Substitutions in a minibinder against a bacterial HAD family phosphatase

The starting design was a 63-residue minibinder that laid a β-sheet and one helix against a helix and neighbouring strands of its target, a bacterial HAD family phosphatase. All structures and outcomes described here were computed predictions, and real binding may differ.

Target sequence: MNGPIKLLSTDFDGTLFAEFENPPIPERLQALIARLQGNGVKWVINTGREMSSLLEALARAGVTIEPDYLVLVEREIHCHNDSRYVPLDKWNAACTGAHAELFARVHADLPRLVEWINARYHAKIYEDAYSPFCLIAGNNGDADVIHAYLNEYSQTVPGLVVVRNDVYARFSHAAFNKGTALAEVTRRIGLNADDVFAIGDHLNDLPMLSTAYARFLGAPSNAVDAVKEAVRSQNGFVSRLSHGNGVAESIEHFLGQ

Starting design: MRIEYRLVNDDRIFHLVLEDGQLRLFKDDRVDTIITLDDDDADDVLKRILKVFRRFGFRVLKE

Computed backbone of the complex, before any changes:
């Protein structure tokens, strides 16, 4: 094994992938990851997206490299095996069970939370396959206030957290996030945090942007201030380059130094 | 015109529907992703999406 990094965990939107850039994932970064994979380094895309949404974006970006693992919906793990992505059944079943138990405890409170929000803000509140409570606020100012309210509620329910990304929020279980999923991948392949690089740009990345999970931490220039501060305070690297170019620079920083 | 594919990987089934310049991906009859396509690009974008799904181990079945 040729370098200090043996596992790469990369956020997707706003980190690897920039929708309005051309190409959305830099060829330089793809070549770098491919070379590292050729040397035995494992690569995880660690995203809040579902499989279909991720694959669509990879197709539009013209991606030719294959992650060794996927963390999807900030909780589920899939492993690349002979041209397929196979779910990690024990982890994913534990995740499903933990969320089902949690959401049963929350169910009776949801109408009152929805009423509080609807009385004050114009937000889309909906249920999806992963959470009985998902929200899209009209703007970040509204999202800030709504998140504070929901976070206060979450403190009354053991295991409940509110995952936030920009104007989006959802209920989730504290044991299943980008950080704990990364730790599970790390454990399964016989590595530890000293071998791991993690990079992200937004609040839902903070769980994995911890020296508890990854020794080498990065943030691209477009990362929100909270992420940059978390990375800096743990002796990580904040790139001056945005998105995928920032990812490449961050990886190279740790490999060359 | 409506073009539809089933994308199958073990216990996962996605439906990909191209209709009226929109490409919709469904999981369990719920819309997962919507892409608005320019008519010029529709066939090319569709082919690229199917290619990536095949690379990720999905069988592609035209409906």
């Amino acid at each position: 094994m040729n370098g200090p990094i043996k596992l790469l965990s990369t956020d997707f939107d706003g980190t690897l992938f920039a929708e309005f850039e051309n190409p959305p994932i830099p060829e330089r970064l793809q070549a770098l990851i491919a070379r590292l994979q050729g040397n035995g380094v494992k690569w995880v895309i660690n995203t809040g997206r579902e499989m279909s949404s991720l694959l669509e974006a990879l197709a539009r970006a013209g991606v030719t490299i294959e992650p060794d693992y996927l963390v999807l919906v900030e909780r589920e793990i899939h492993c690349h095996n002979d041209s397929r992505y196979v779910p990690l059944d024990k982890w994913n079943a534990a995740c499903t069970g933990a969320h089902a138990e949690l959401f049963a405890r929350v169910h009776a409170d949801l109408p009152r939370l929805v009423e509080w929000i609807n009385a004050r803000y114009h937000a889309k509140i909906y249920e999806d396959a992963y959470s009985p409570f998902c929200l899209i606020a009209g703007n970040n100012g509204d999202a800030d206030v709504i998140h504070a309210y929901l976070n206060e509620y979450s403190q009354t329910v053991p295991g409940l957290v509110v995952v936030r990304n920009d104007v989006y929020a959802r209920f989730s279980h504290a044991a299943f996030n980008k950080g704990t999923a990364l730790a599970e991948v790390t454990r399964r392949i016989g590595l530890n945090a000293d071998d791991v690089f993690a990079i992200g740009d937004h609040l839902n990345d903070l769980p994995m942007l911890s020296t508890a999970y990854a020794r080498f931490l990065g943030a691209p220039s477009n990362a929100v201030d909270a992420v940059k501060e978390a990375v800096r305070s743990q002796n990580g690297f904040v790139s001056r380059l945005s998105h995928g170019n920032g990812v490449a620079e961050s990886i190279e920083h740790f490999l060359g130094q | 015109m409506r073009i539809e594919y089933r994308l199958v990987n073990d216990d996962r089934i996605f439906h990909l529907v191209l209709e009226d310049g929109q490409l919709r991906l469904f999981k369990d009859d719920r819309v997962d992703t919507i892409i608005t396509l320019d008519d010029d690009d529709a066939d090319d974008v569709l082919k690229r999406i199917l290619k990536v799904f095949r690379r990720f181990g999905f069988r592609v079945l035209k409906e």

Binder V52, F53, F56 and F58 covered a hydrophobic patch centred on target L55. Around it, binder D10, K27 and R55 formed salt bridges with target R84, E50 and E66, respectively. Each variant was compared with its parent, the best design at that point. All substitutions were in the binder.

1. The first variant changed F to Y at position 14, in strand 2, where the phenylalanine rested on target S52. It scored above the starting design and became the parent. Y14 lay against target E50, M51 and S52 and hydrogen-bonded to E50 and the S52 backbone. Binder R12 exchanged a bond to the target Y85 backbone for salt bridges with E50 and E76. The hydroxyl probably suited this polar edge by adding hydrogen bonds while preserving ring packing.

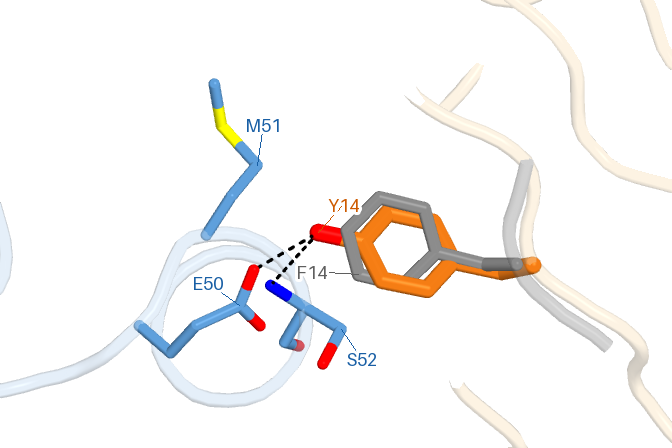
F to Y at position 14, with the old side chain in gray, the new one in orange, and target E50, M51 and S52 in blue. Dashes in these pictures mark polar contacts in a single prediction; the text follows the consensus of the predictions, so the two can differ.

2. Three substitutions were combined: Y to R at position 14, F to Q at position 53 and R to A at position 55. Y14 held the contacts just described. On the helix, F53 touched target S52 and L55, while R55 paired with target E66 and bonded to the V63 and I65 backbone. A large predicted loss followed, and the parent was kept. The variant could not be placed reliably on the target, perhaps because three anchoring points had changed at once.

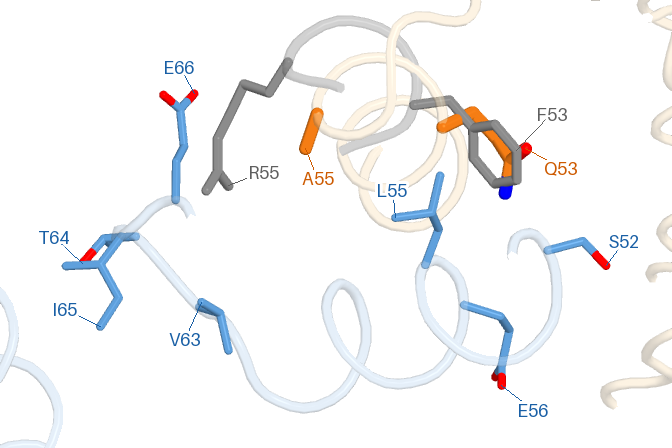
R to A at position 55 and F to Q at position 53, overlaid on the parent's pose near target S52, L55 and E66.

3. L to M at position 25 altered a strand 3 residue lying against target S52. The variant was predicted to bind more tightly and was carried forward. Methionine touched the same serine, so the contacts offered no clear explanation.

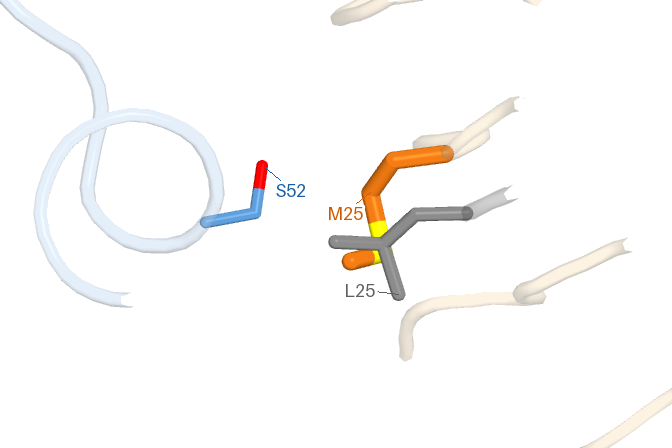
L to M at position 25, beside target S52.

4. F to L at position 56 replaced a helix residue nestled among target L55, L58 and Y85. This variant scored far below the parent and was dropped. No dependable binding arrangement emerged. Leucine is hydrophobic but smaller and not flat, and presumably filled the patch less well than the ring.

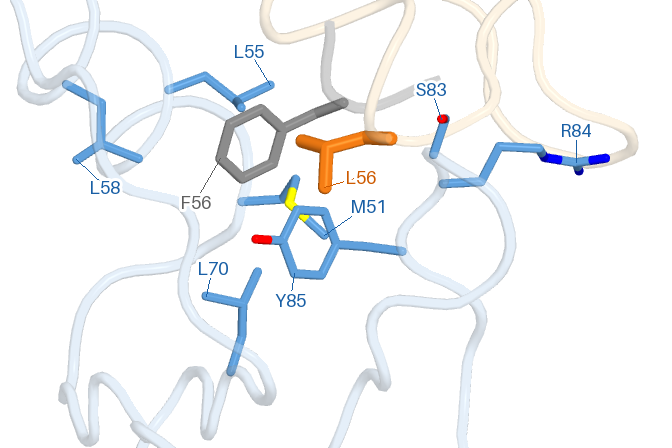
F to L at position 56, with target L55, L58, L70 and Y85.

5. N to S at position 9 was paired with V to T at position 52. N9, in strand 1, had no persistent target contact, whereas V52, on the helix, touched target L55 and A59. The result was a predicted gain, and both were retained. S9 still lacked a partner, and T52, similar in shape to valine, kept the same neighbours. The contacts did not reveal which substitution helped, or why.

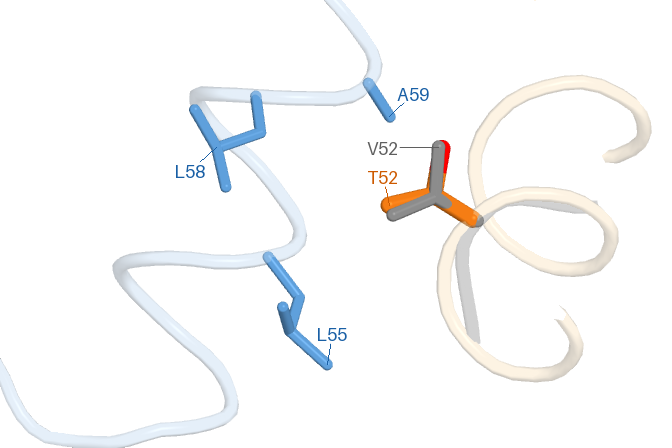
V to T at position 52, with target L55, L58 and A59.

6. The helix received I to A at position 49 and R to K at position 55. I49 only grazed target E56 and A59; R55 formed a salt bridge with target E66 and bonded to the backbone of V63, T64 and I65. Predicted to bind more weakly, the variant was set aside. K55 kept only the T64 backbone bond and touched E66 without a salt bridge, A49 brushed target A59, and binder G57 lost its backbone bond to target S83. Lysine's inability to match arginine's spread of hydrogen bonds was a plausible cause, although position 49 may have contributed.

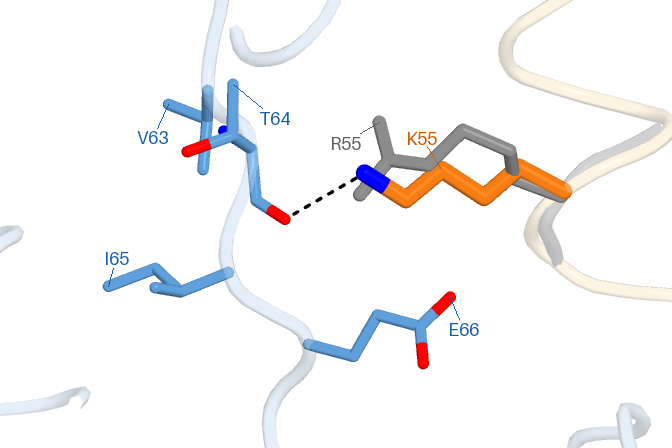
R to K at position 55, with target V63, T64, I65 and E66.

7. M to I at position 25 changed the residue over target S52 again. It scored above the parent and replaced it. I25 maintained that contact, and binder D32 now also packed against target E50. The preference of β-branched residues for strands may have steadied the sheet.

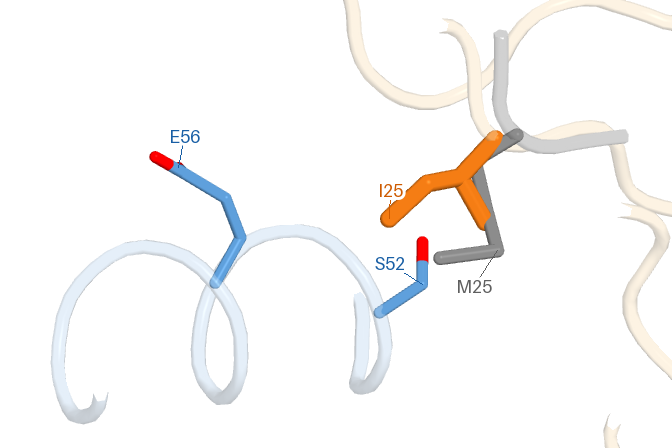
M to I at position 25, with target S52 and E56.

8. T to W at position 52 was made where threonine met target L55 and A59. The outcome was a predicted loss, so threonine stayed. Tryptophan additionally reached target L58 and Y85, and the binder gained contacts with target E56 and R60. However, binder D10 and D11 lost their hold on target R84, H78 and P87. The bulky ring may have tilted the binder, adding contact on one side at the expense of the other.

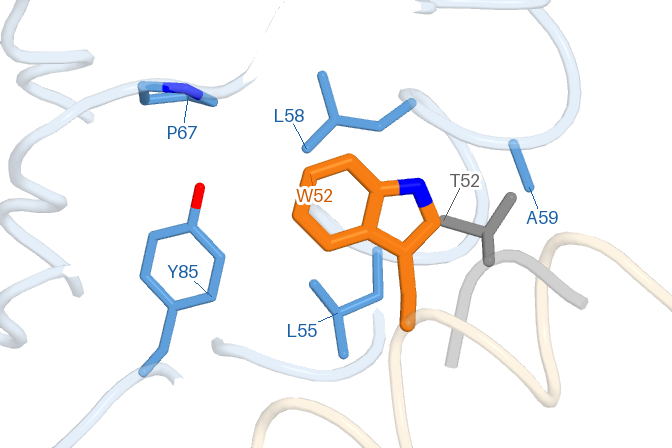
T to W at position 52, with target L55, L58, A59 and Y85.

9. D to P at position 39 affected a helix residue with no lasting target contact. The variant scored about level with the parent and was not adopted. Proline did not engage the target either, consistent with a site away from the interface.

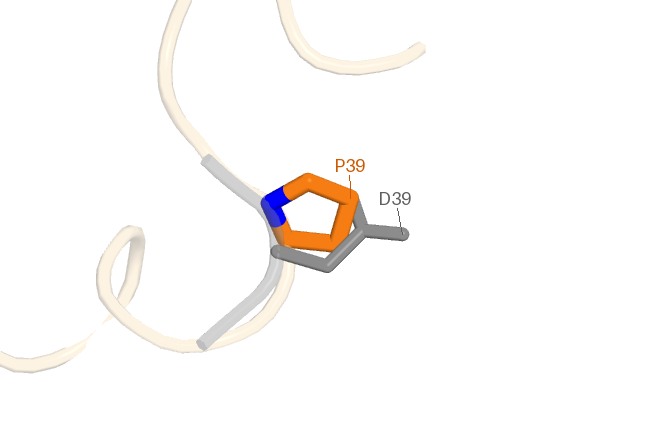
D to P at position 39, with no target residue near enough to be drawn.

10. This variant combined K to F at position 27, F to L at position 56 and F to Y at position 58. K27, in strand 3, paired with target E50 and bonded to Y130. F56 contacted target L55, L58, P67, L70 and Y85, and loop residue F58 covered target M51 and L55. It scored below the parent, which was kept. F27 lay against target E50, A129 and Y130, but L56 retained only target L55 and Y85, and Y58 only L55. Thinner hydrophobic packing was a likely cause, in line with variant 4, although the loss was smaller in this background.

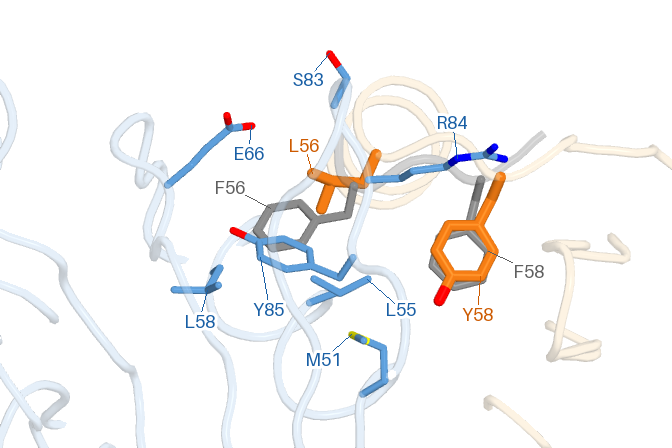
F to L at position 56 and F to Y at position 58, with target M51, L55, L58 and Y85.

11. R to H at position 12, I to Q at position 25 and F to W at position 56 were made together. R12, in strand 2, formed salt bridges with target E50 and E76 and bonded to H78; I25 touched target S52, and F56 occupied the hydrophobic patch. The variant was predicted to bind far more weakly and was discarded. H12 merely rested on target H78 and Q25 hardly reached the target, while W56 kept the phenylalanine's partners. Binder D11, Y14 and T33 also lost contacts. The sheet may have loosened, through its own substitutions or through displacement by the larger ring.

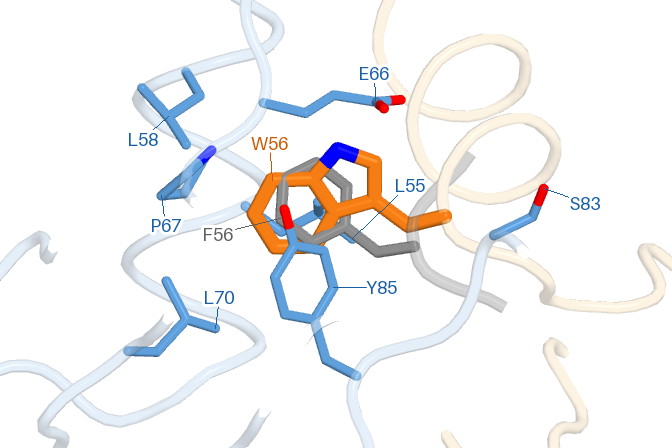
F to W at position 56, with target L55, L58, P67, L70 and Y85.

12. K to Q at position 27, D to A at position 32 and R to V at position 48 were combined. K27 engaged target E50 and Y130. D32, in strand 4, bonded to target S52 and the S53 backbone but sat near the similarly charged E50. R48, on the helix, bonded to the backbone of target A59 and R60. A predicted gain made this variant the parent. Q27 made only marginal contact, A32 rested on target E50, and V48 on target A59. Binder T33 gained a hydrogen bond to E50 and binder R30 a salt bridge with target E127, although binder R12 lost its bridge to E50. Relief of charge repulsion may have helped, but no substitution was tested alone.

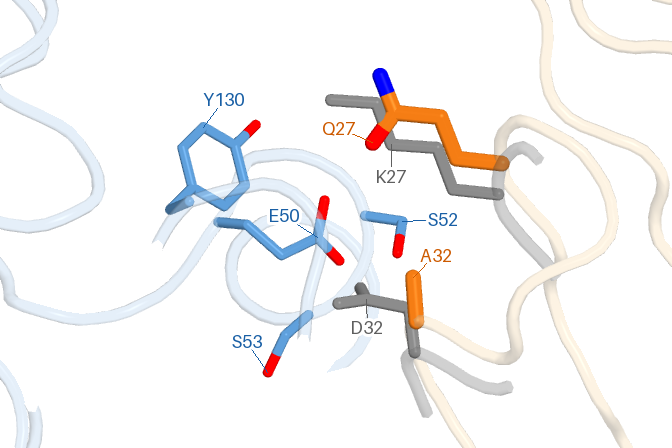
D to A at position 32 and K to Q at position 27, with target E50, S52, S53 and Y130.

13. I to L at position 35 changed a strand 4 residue touching target E56. Predicted binding was essentially unchanged, and isoleucine was kept. Leucine reached target R60 as well as E56, while binder T33 lost its packing against target S53, possibly an even trade.

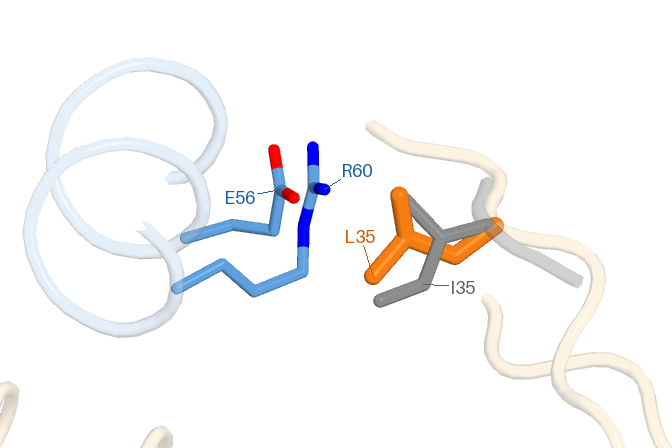
I to L at position 35, with target E56 and R60.

14. Y to V at position 14 accompanied R to N at position 30. Y14 bonded to target E50 and the S52 backbone and covered M51 and S52. R30, in strand 4, paired with target E127 and bonded to the D128 backbone. The predicted loss was large, and neither was retained. V14 touched only target S52, N30 just skimmed target A129, and binder D11 lost contact with target H78 and P87. Both shorter side chains probably fell short of their former polar partners, though their effects could not be separated.

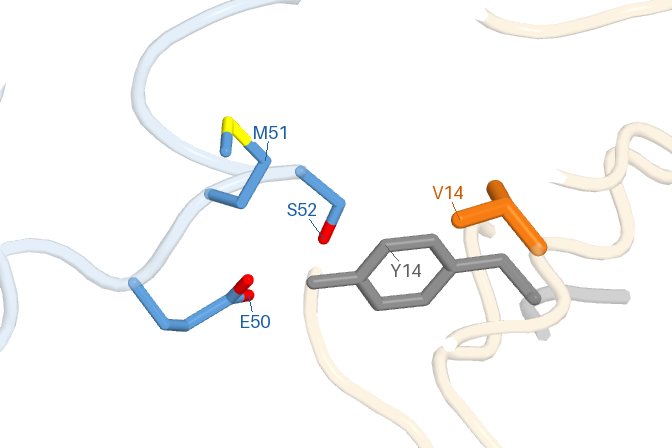
Y to V at position 14, with target E50, M51 and S52.

15. D to G at position 11 altered a loop residue that bonded to target H78 and lay against P87. The variant scored below the parent and was not pursued. Glycine made no stable contact, and the bridge from binder R30 to target E127 also disappeared. Removing the side chain likely cost a direct anchor and made the loop more flexible.

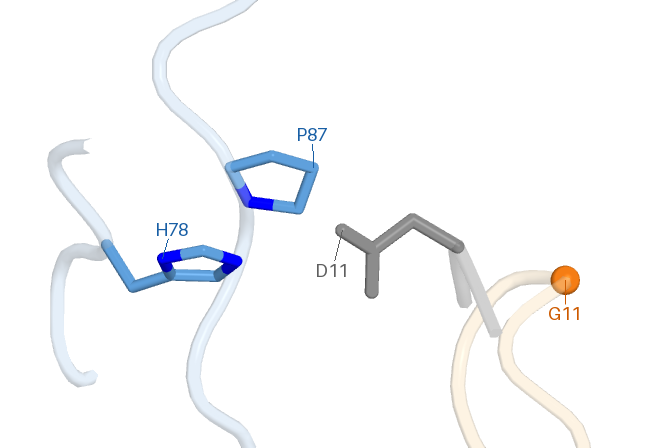
D to G at position 11, with target H78 and P87.

16. R to M at position 12 replaced a residue that touched target M51, paired with E76 and bonded to H78. Neither a gain nor a loss was predicted, and arginine stayed. Methionine packed against target M51 and H78, and binder Q27 gained contact with target A129. Nonpolar packing by a long side chain apparently made up for the missing polar bonds.

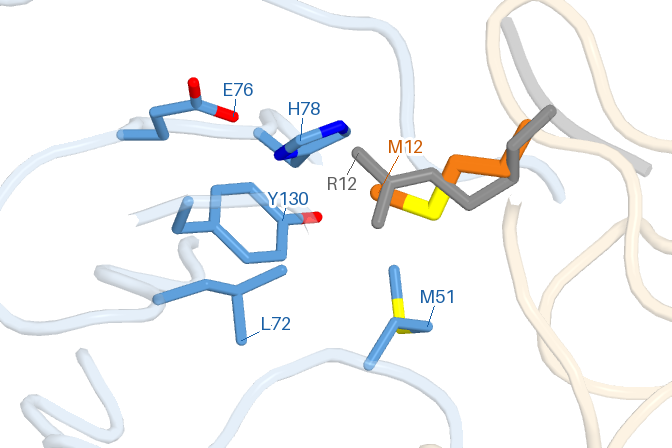
R to M at position 12, with target M51, E76 and H78.

The best design was variant 12, which scored far above the starting design and had a confidently predicted interface. It carried the new residues S9, Y14, I25, Q27, A32, V48 and T52.

Final design: MRIEYRLVSDDRIYHLVLEDGQLRIFQDDRVATIITLDDDDADDVLKVILKTFRRFGFRVLKE

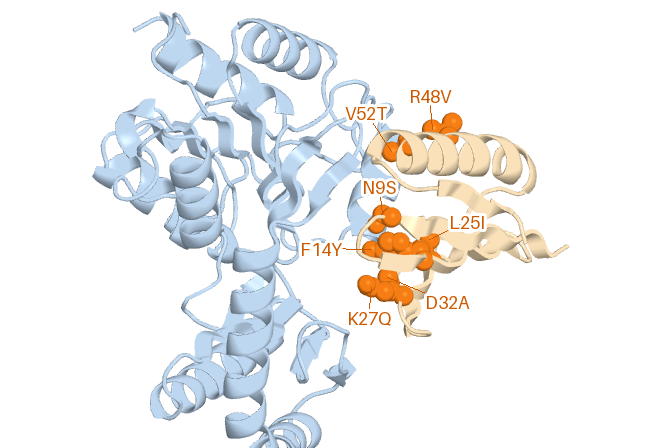
The final complex, with the target in pale blue, the binder in pale orange and side chains that differ from the start as orange spheres.

Overall, the predictions favored a binder that covered the patch around target L55 with phenylalanines at positions 53, 56 and 58, with the clearest evidence for F56. Beside them, position 52 suited a compact residue such as threonine. On the sheet, they favored tyrosine at position 14, packing and hydrogen-bonding along target E50 to S52, and isoleucine at position 25.

At the rim, the favored design used D11 against target H78 and P87, and arginines at positions 30 and 55 against target E127 and E66, although those arginines were changed only in combinations. Position 12 accepted arginine or methionine, and position 35 isoleucine or leucine. The predictions argued against leucine at position 56, tryptophan at position 52 and glycine at position 11 and, less directly, against removing the ring at position 14 or placing an acidic residue at position 32, next to target E50.